Researcher: The target is prefoldin subunit 5 from Chelicerata, possibly just one domain of it. The site is a largely helical surface beside a short stretch of strand, and the design is a 63-residue minibinder.

Target sequence: MAGENVTTVDLSELPLPRLTQIKQELDTQVEIFGSSLQQLKIAQKKYGDSKECVERMQNMKEGNSLLVPLTDSMYVPGELDETKKVLIDIGTGYYVEKEIPDAIDYFKRKVKFVTTQIEKVQQIMKDKLIAREVVIETMESKIQATLAAQQASVAAAKS

Starting binder: MSVREKIKELFKKYEKRLRENPDKPEEIFAEFERDLKELMKREGVSDISGFIVPYLIFFAQVL

In silico complex, binder last:
Amino acid sequence: MAGENVTTVDLSELPLPRLTQIKQELDTQVEIFGSSLQQLKIAQKKYGDSKECVERMQNMKEGNSLLVPLTDSMYVPGELDETKKVLIDIGTGYYVEKEIPDAIDYFKRKVKFVTTQIEKVQQIMKDKLIAREVVIETMESKIQATLAAQQASVAAAKS
Amino acid sequence: MSVREKIKELFKKYEKRLRENPDKPEEIFAEFERDLKELMKREGVSDISGFIVPYLIFFAQVL
């Protein structure tokens, strides 16, 4: 979902106030995507840690008693004598009970999904930053052209 | 219906589907992306950055 509109616009035809507005819009977008990227990285770590915890649970001996929180999204019954199961917070206040192999698969899918979204957001941010640099370069070129024209006008008036 | 209204309706549709199928949101997200790209192509919209942010925040709540 990378934006294409900035690369197809002839920025050199736009006045400086318009270019300044476009730069400000790009700055705002980069900030918003940066915040989203941080949230995705936190989720990626959370799901990865949960996957590791469940993988370790496959080797635990039965007979431990207690309801133990493993992560913000995952709890285990304190006694696992009959089956090894975990409760997973799937968002919106709902919990799903899963057997250990199914829980590992769930967290593996979540890590993969979040990793894919991180890559998409990183690409969008890269594209926005490239567009921002083009806008800045265009603004600088216009400022130099304006200065040169002003100097030429002053020189002509003196002649 | 305006393009902005059509996009809002698309968000509502997929928000409902996510609530009904919260176990596997990855498939729902892929379908949403496909439908959004198709809608934008039909309506001639080339920059969807302003519409993606609410969607990412929504999916972060599921994560």

How do they meet?

Modeller: Binder helix 2 lies against target F113, Q117 and K120, while helix 3 reaches target F33, F113 and K128. The binder's tail sits by target Y47, and the loop before helix 2 by target I90. All structures and binding effects here are predictions from computer-built interfaces, not measurements.

Researcher: What does S49H do, near the start of binder helix 3?

Modeller: Predicted affinity is essentially unchanged, so the starting design remains the current lead. Serine packs against target F33 and hydrogen-bonds to K128, whereas histidine rests on target I124. Binder A60 and L63 also pick up contacts with target Y47 and K110, respectively. The gains and losses may cancel.

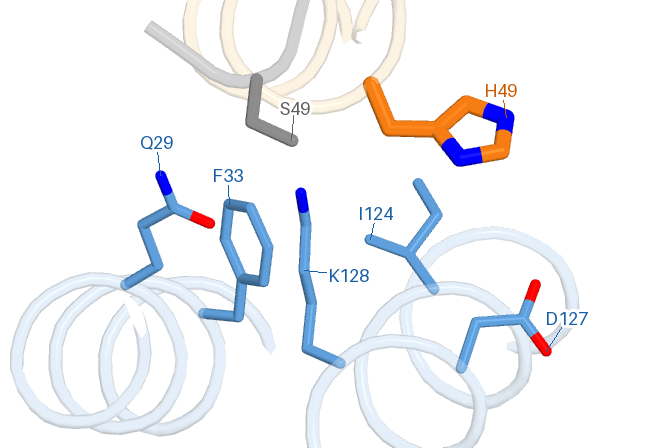
S49H near target F33, I124 and K128, with the old side chain gray, the new one orange and target residues blue. In every panel, a dashed line is a polar contact in that particular model; only those that persist from model to model count as bonds in the text.

Researcher: What about E33Q in helix 2, together with S46A in the loop after it?

Modeller: The pair scores below the current lead, with no reliable pose. Binder E33 forms a salt bridge with target K120, which neutral glutamine cannot make, while S46 only grazes target E4 and N5. The lost charge is a plausible cause, but the trial doesn't separate the edits.

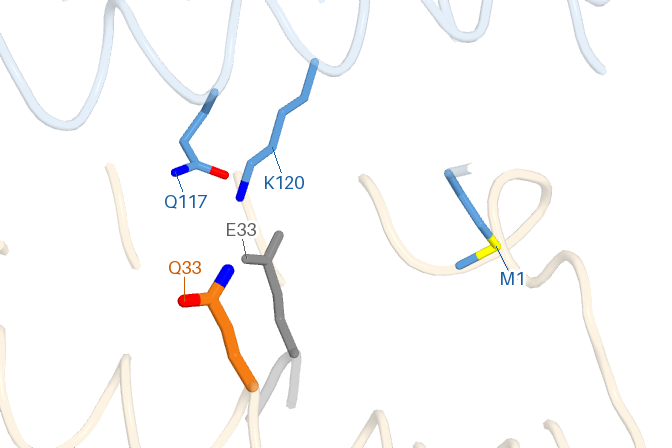
E33Q with target Q117 and K120.

Researcher: And G50I, in helix 3?

Modeller: Predicted affinity increases, and this becomes the current lead. Glycine has no stable contact, but isoleucine packs against target Q29. Binder S49 also gains packing on target I124, and L56 on target K120. The added side chain probably fills unused space, and replacing a flexible glycine may steady the helix.

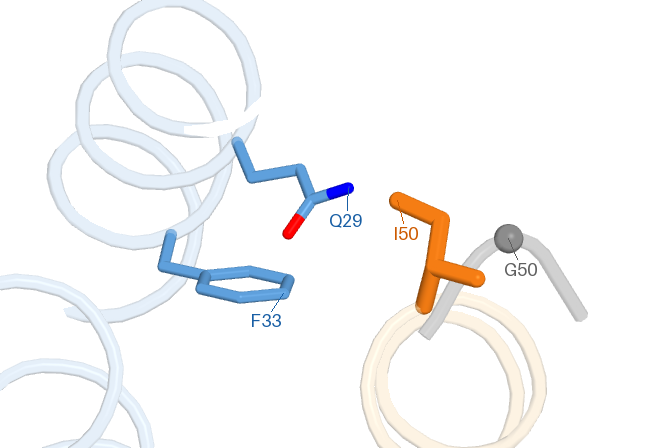
G50I beside target Q29 and F33.

Researcher: How do L56S and F59E fare together, further along that helix?

Modeller: They score far below the current lead, and the binder has no dependable placement. In the current lead, L56 lies against target K120 and F59 against target F113. Both edits replace a large hydrophobic group with a polar one, which probably strips packing surface from the helix. Either could be responsible.

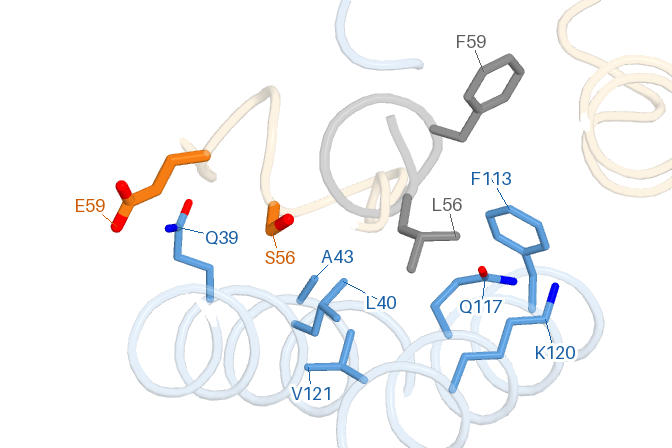
L56S and F59E overlaid on the earlier pose, with target F113, Q117 and K120.

Researcher: What happens with L56E alone?

Modeller: Predicted affinity decreases sharply, and the pose is uncertain. A glutamate near target K120 might seem a natural salt-bridge partner. But lysine has a long hydrocarbon stem beneath its charged tip, and leucine's packing suggests that this position needs a nonpolar side chain to cover that stem.

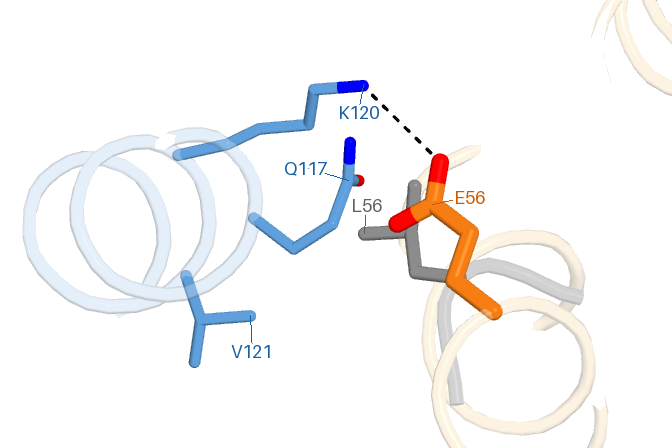
L56E with target Q117, K120 and V121.

Researcher: What does S49V give?

Modeller: It scores below the current lead. Valine keeps the packing on target I124 but gives up target F33 and the hydrogen bond to K128, and binder L56 loses its contact with target K120. Histidine also lacks that hydrogen bond at no net cost, so valine's branched, nonpolar shape may be part of the problem.

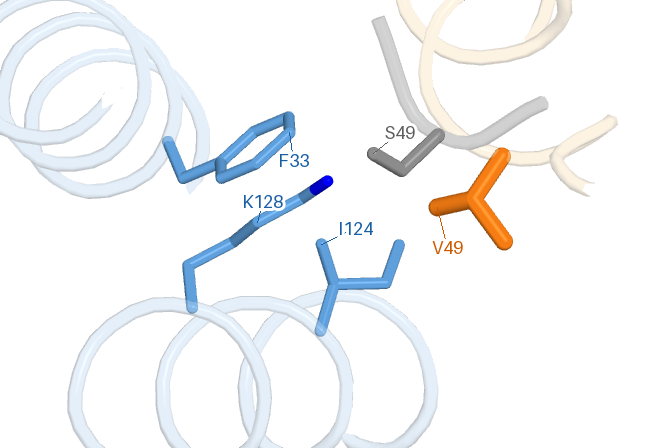
S49V among target F33, I124 and K128.

Researcher: And L56H combined with L63W, at the binder's C-terminus?

Modeller: There is a large decrease in predicted affinity, and no trustworthy pose. The current lead has L56 packed on target K120 and the L63 backbone hydrogen-bonded to target Y106 and K110. A polar ring at 56 may be unsuitable, as glutamate is, but the bulky tryptophan could also contribute.

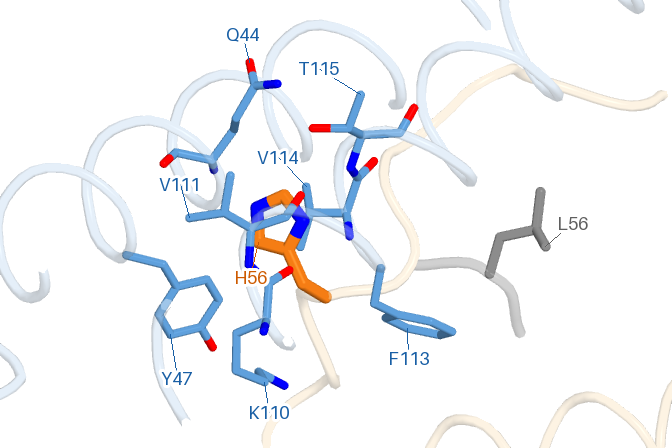
L56H overlaid on the earlier pose, with target Y47, K110, F113 and V114.

Researcher: What about L63P?

Modeller: It scores far above the current lead and takes its place. Proline keeps the backbone hydrogen bond to target Y106 and adds packing on the strand residues D89, I90 and G91. The bond to target K110 passes to the backbone of binder V62, which also bonds to target Y47, and the L56 backbone bonds to target Q117. Proline's ring restricts the backbone, so it may hold the tail in a shape that fits here.

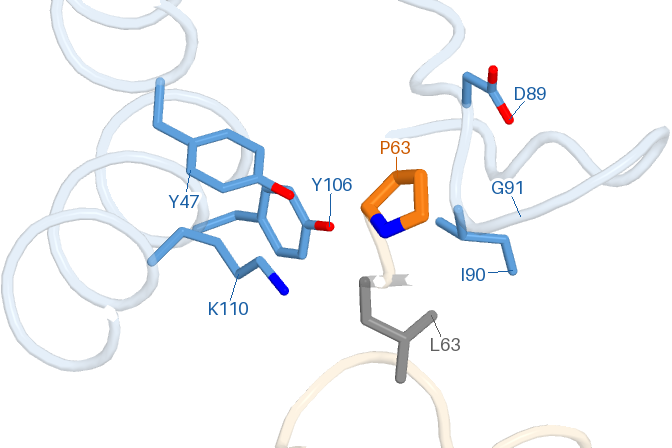
L63P with target Y47, D89, I90, G91, Y106 and K110.

Researcher: How does S49G compare?

Modeller: Predicted affinity decreases steeply, with no convincing placement of the binder. Serine touches target F33 and I124 and hydrogen-bonds to K128. Glycine has no side chain to offer them, and its flexibility may also loosen the start of helix 3.

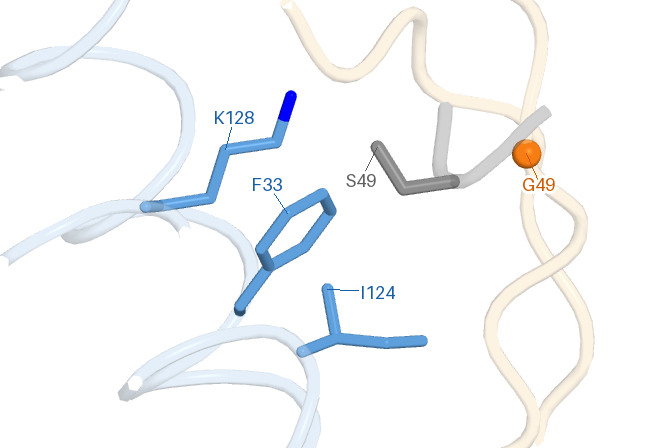
S49G overlaid on the earlier pose, with target F33, I124 and K128.

Researcher: What does I57V do, within helix 3?

Modeller: This variant falls far below the current lead in score. Isoleucine packs against target S36, while valine finds no lasting contact and the binder shifts. Binder P22 loses target I90, V62 its hydrogen bond to target Y47, and P63 its packing on target D89. Valine is just one carbon smaller, which suggests that the helix depends on a close fit here.

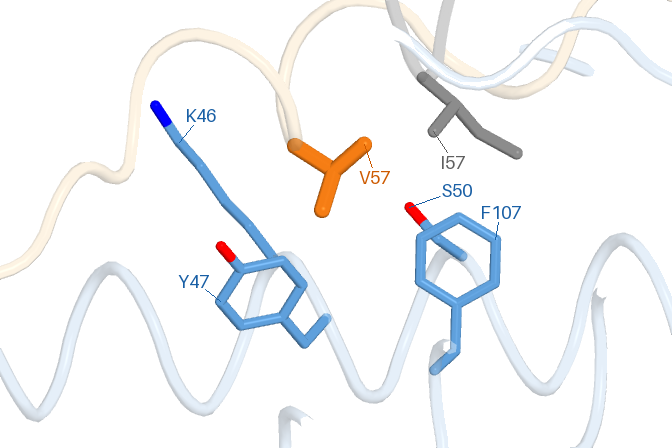
I57V with the old binder overlaid on the new pose, near target K46, Y47, S50 and F107.

Researcher: And D23E with P25A, where the loop runs into helix 2?

Modeller: They score level with the current lead, which stays. D23 has a salt bridge to target K98 and a backbone hydrogen bond to R109, whereas E23 packs on target I90. P25 rests on target F113, while alanine only brushes K110. Elsewhere, binder L56 gains packing on target Q117 and A60 loses a bond to target Y47. The contacts don't show why this evens out.

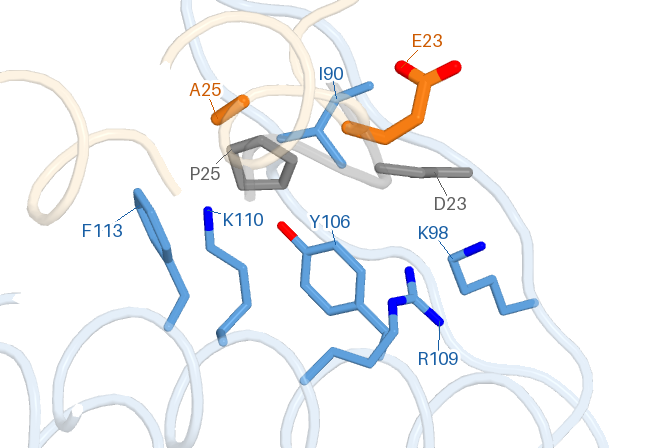
D23E and P25A with target I90, K98, R109, K110 and F113.

Researcher: What is the effect of I52A, in helix 3?

Modeller: Predicted affinity decreases greatly, and the pose becomes unreliable. Binder I52 makes only glancing contact with target I124, too little to explain such a loss. It may instead support the binder's own fold, which a small alanine would do less well.

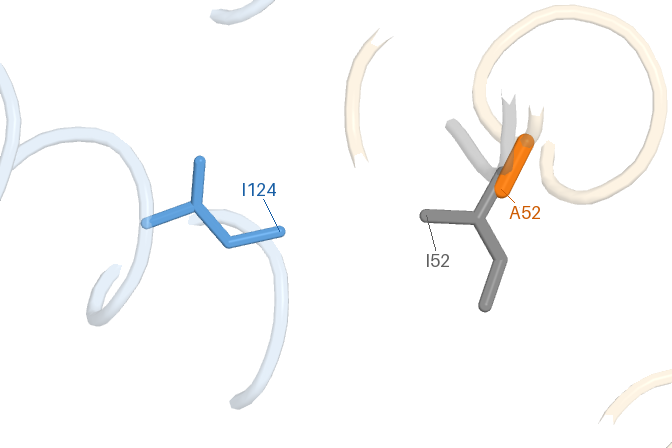
I52A beside target I124.

Researcher: How about P25Y and F29A together, both in helix 2?

Modeller: Predicted affinity increases, making this the current lead. Both old residues pack on target F113, and binder F29 also reaches target Q117. Tyrosine now spans target K110 and F113, while alanine keeps only F113. Binder L56 gains packing on target Q117, though the D23 bridge to target K98, S49 packing on target I124 and the A60 bond to target Y47 disappear. Moving the aromatic bulk one turn along the helix may improve the fit, but the credit belongs to the pair.

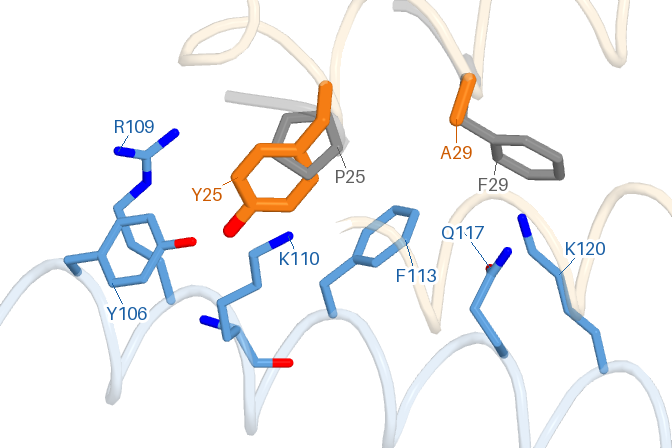
P25Y and F29A with target K110, F113 and Q117.

Researcher: What does S49G do in this background?

Modeller: It scores far below the current lead. Serine's contacts with target F33 and K128 vanish and the binder moves. Backbone hydrogen bonds go too, from binder D23 to target R109, L56 to target Q117 and V62 to target Y47. Such distant losses suggest that position 49 helps set the whole pose.

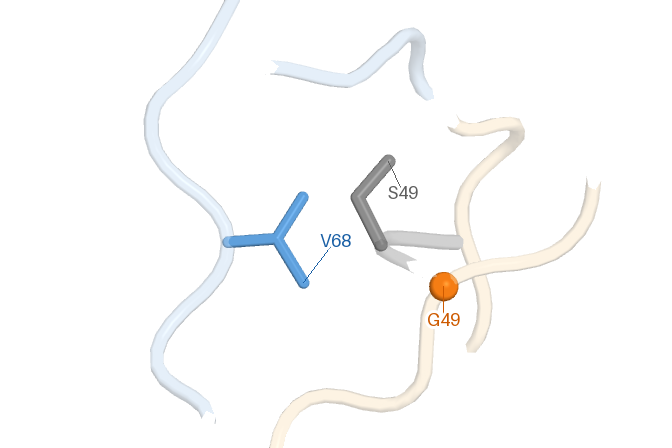
S49G with the old binder overlaid on the new pose, near target V68.

Researcher: And K8E in helix 1, along with D23E?

Modeller: Predicted affinity holds steady, so neither edit is kept. Binder position 8 has no regular target contact with either charge. Position 23 trades its salt bridge and backbone hydrogen bond with target R109 for a salt bridge with target K98. One positive partner seems able to stand in for the other.

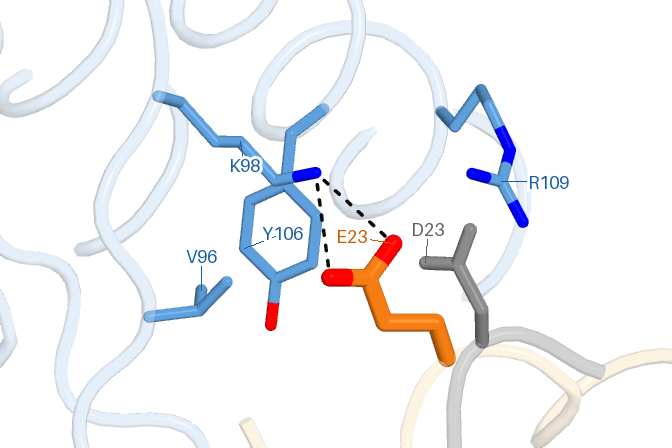
D23E with target K98, Y106 and R109.

Researcher: What about Y25A?

Modeller: It scores below the current lead. Tyrosine covers target K110 and F113, while alanine hardly reaches K110. With binder position 29 already alanine, neither position has a ring to lay against this patch. That supports a contribution from tyrosine in the earlier pair, though it leaves open whether F29A helps.

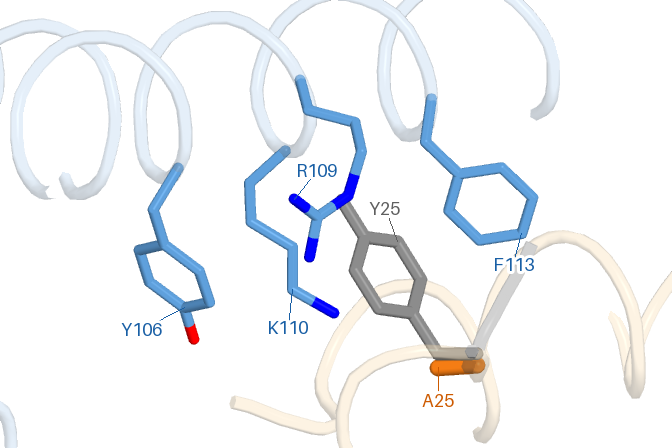
Y25A with target R109, K110 and F113.

Researcher: How does S49W fare?

Modeller: Predicted affinity decreases. Tryptophan packs on target I124 in place of serine's contacts with F33 and K128. New polar contacts link binder D23 to target K98, Y25 to the target R109 backbone and D47 to target Q29, but binder L56 and A60 both lose target Q117. The large ring may nudge helix 3 out of its seat.

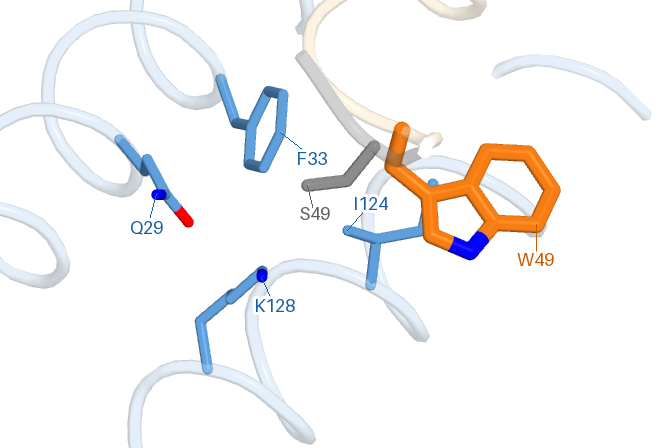
S49W among target Q29, F33, I124 and K128.

Researcher: And D23E by itself?

Modeller: Its score is about the same, and the current lead stands. Glutamate leaves target R109 to bridge to K98 and pack on I90, while binder P63 loses its own contact with target I90. The longer acid appears to rearrange contacts without a net gain.

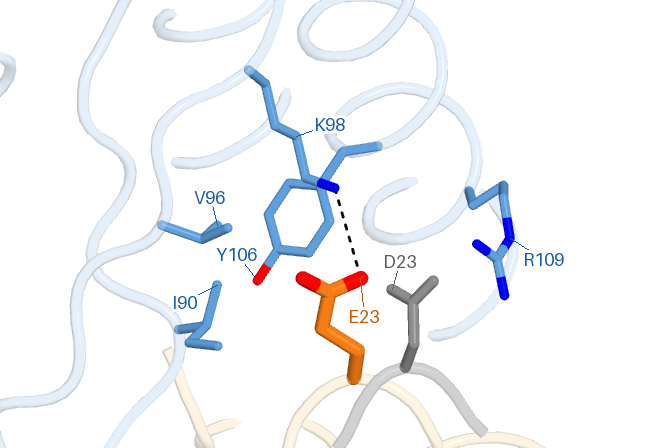
D23E with target I90, K98 and R109.

Researcher: What does V53P do, inside helix 3?

Modeller: A large decrease in predicted affinity follows, with no well-defined pose. Valine packs against target F33. Proline lacks the backbone NH that a helix uses for hydrogen bonding, so it probably distorts the helix as well as altering that contact. At position 63 it sits in a loop and has no helix to interrupt.

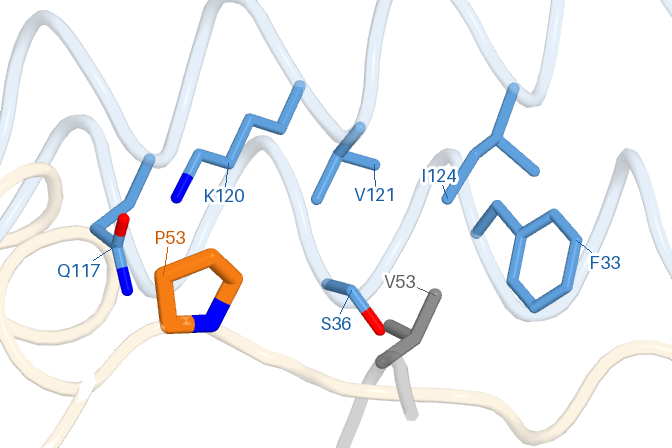
V53P overlaid on the earlier pose, with target F33, S36 and I124.

Researcher: Which design comes out best overall?

Modeller: The one carrying G50I, L63P, P25Y and F29A. It scores far above the start, and its interface is predicted with confidence.

Final binder: MSVREKIKELFKKYEKRLRENPDKYEEIAAEFERDLKELMKREGVSDISIFIVPYLIFFAQVP

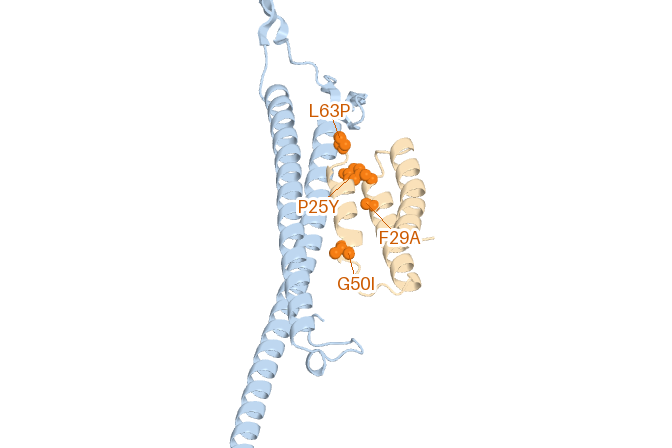
The final complex, with the target pale blue, the binder pale orange and side chains that differ from the start as orange spheres.

Researcher: So what does this target want from a binder?

Modeller: The predictions favor a closely fitting hydrophobic face on binder helix 3: I50 on target Q29, V53 on target F33, L56 on target Q117 and K120, I57 on target S36 and L40, and F59 on target F113. They also favor keeping I52, perhaps for the fold. At binder position 49 serine suits, and histidine ties with it in the starting design.

At the tail they favor proline at 63, against target I90 and G91, with the binder backbone hydrogen-bonding to target Y47, Y106 and K110. On helix 2 they favor an aromatic at 25 over target K110 and F113, tested here with alanine at 29. Binder acids meet the target's positive charges: D23 and E26 with R109, E33 with K120, and D47 with K128. Either acid serves at 23.

The changes to avoid, by these predictions, are polar or charged residues at binder position 56, smaller side chains at 52 or 57, proline at 53, alanine at both 25 and 29, and glycine, valine or tryptophan at 49.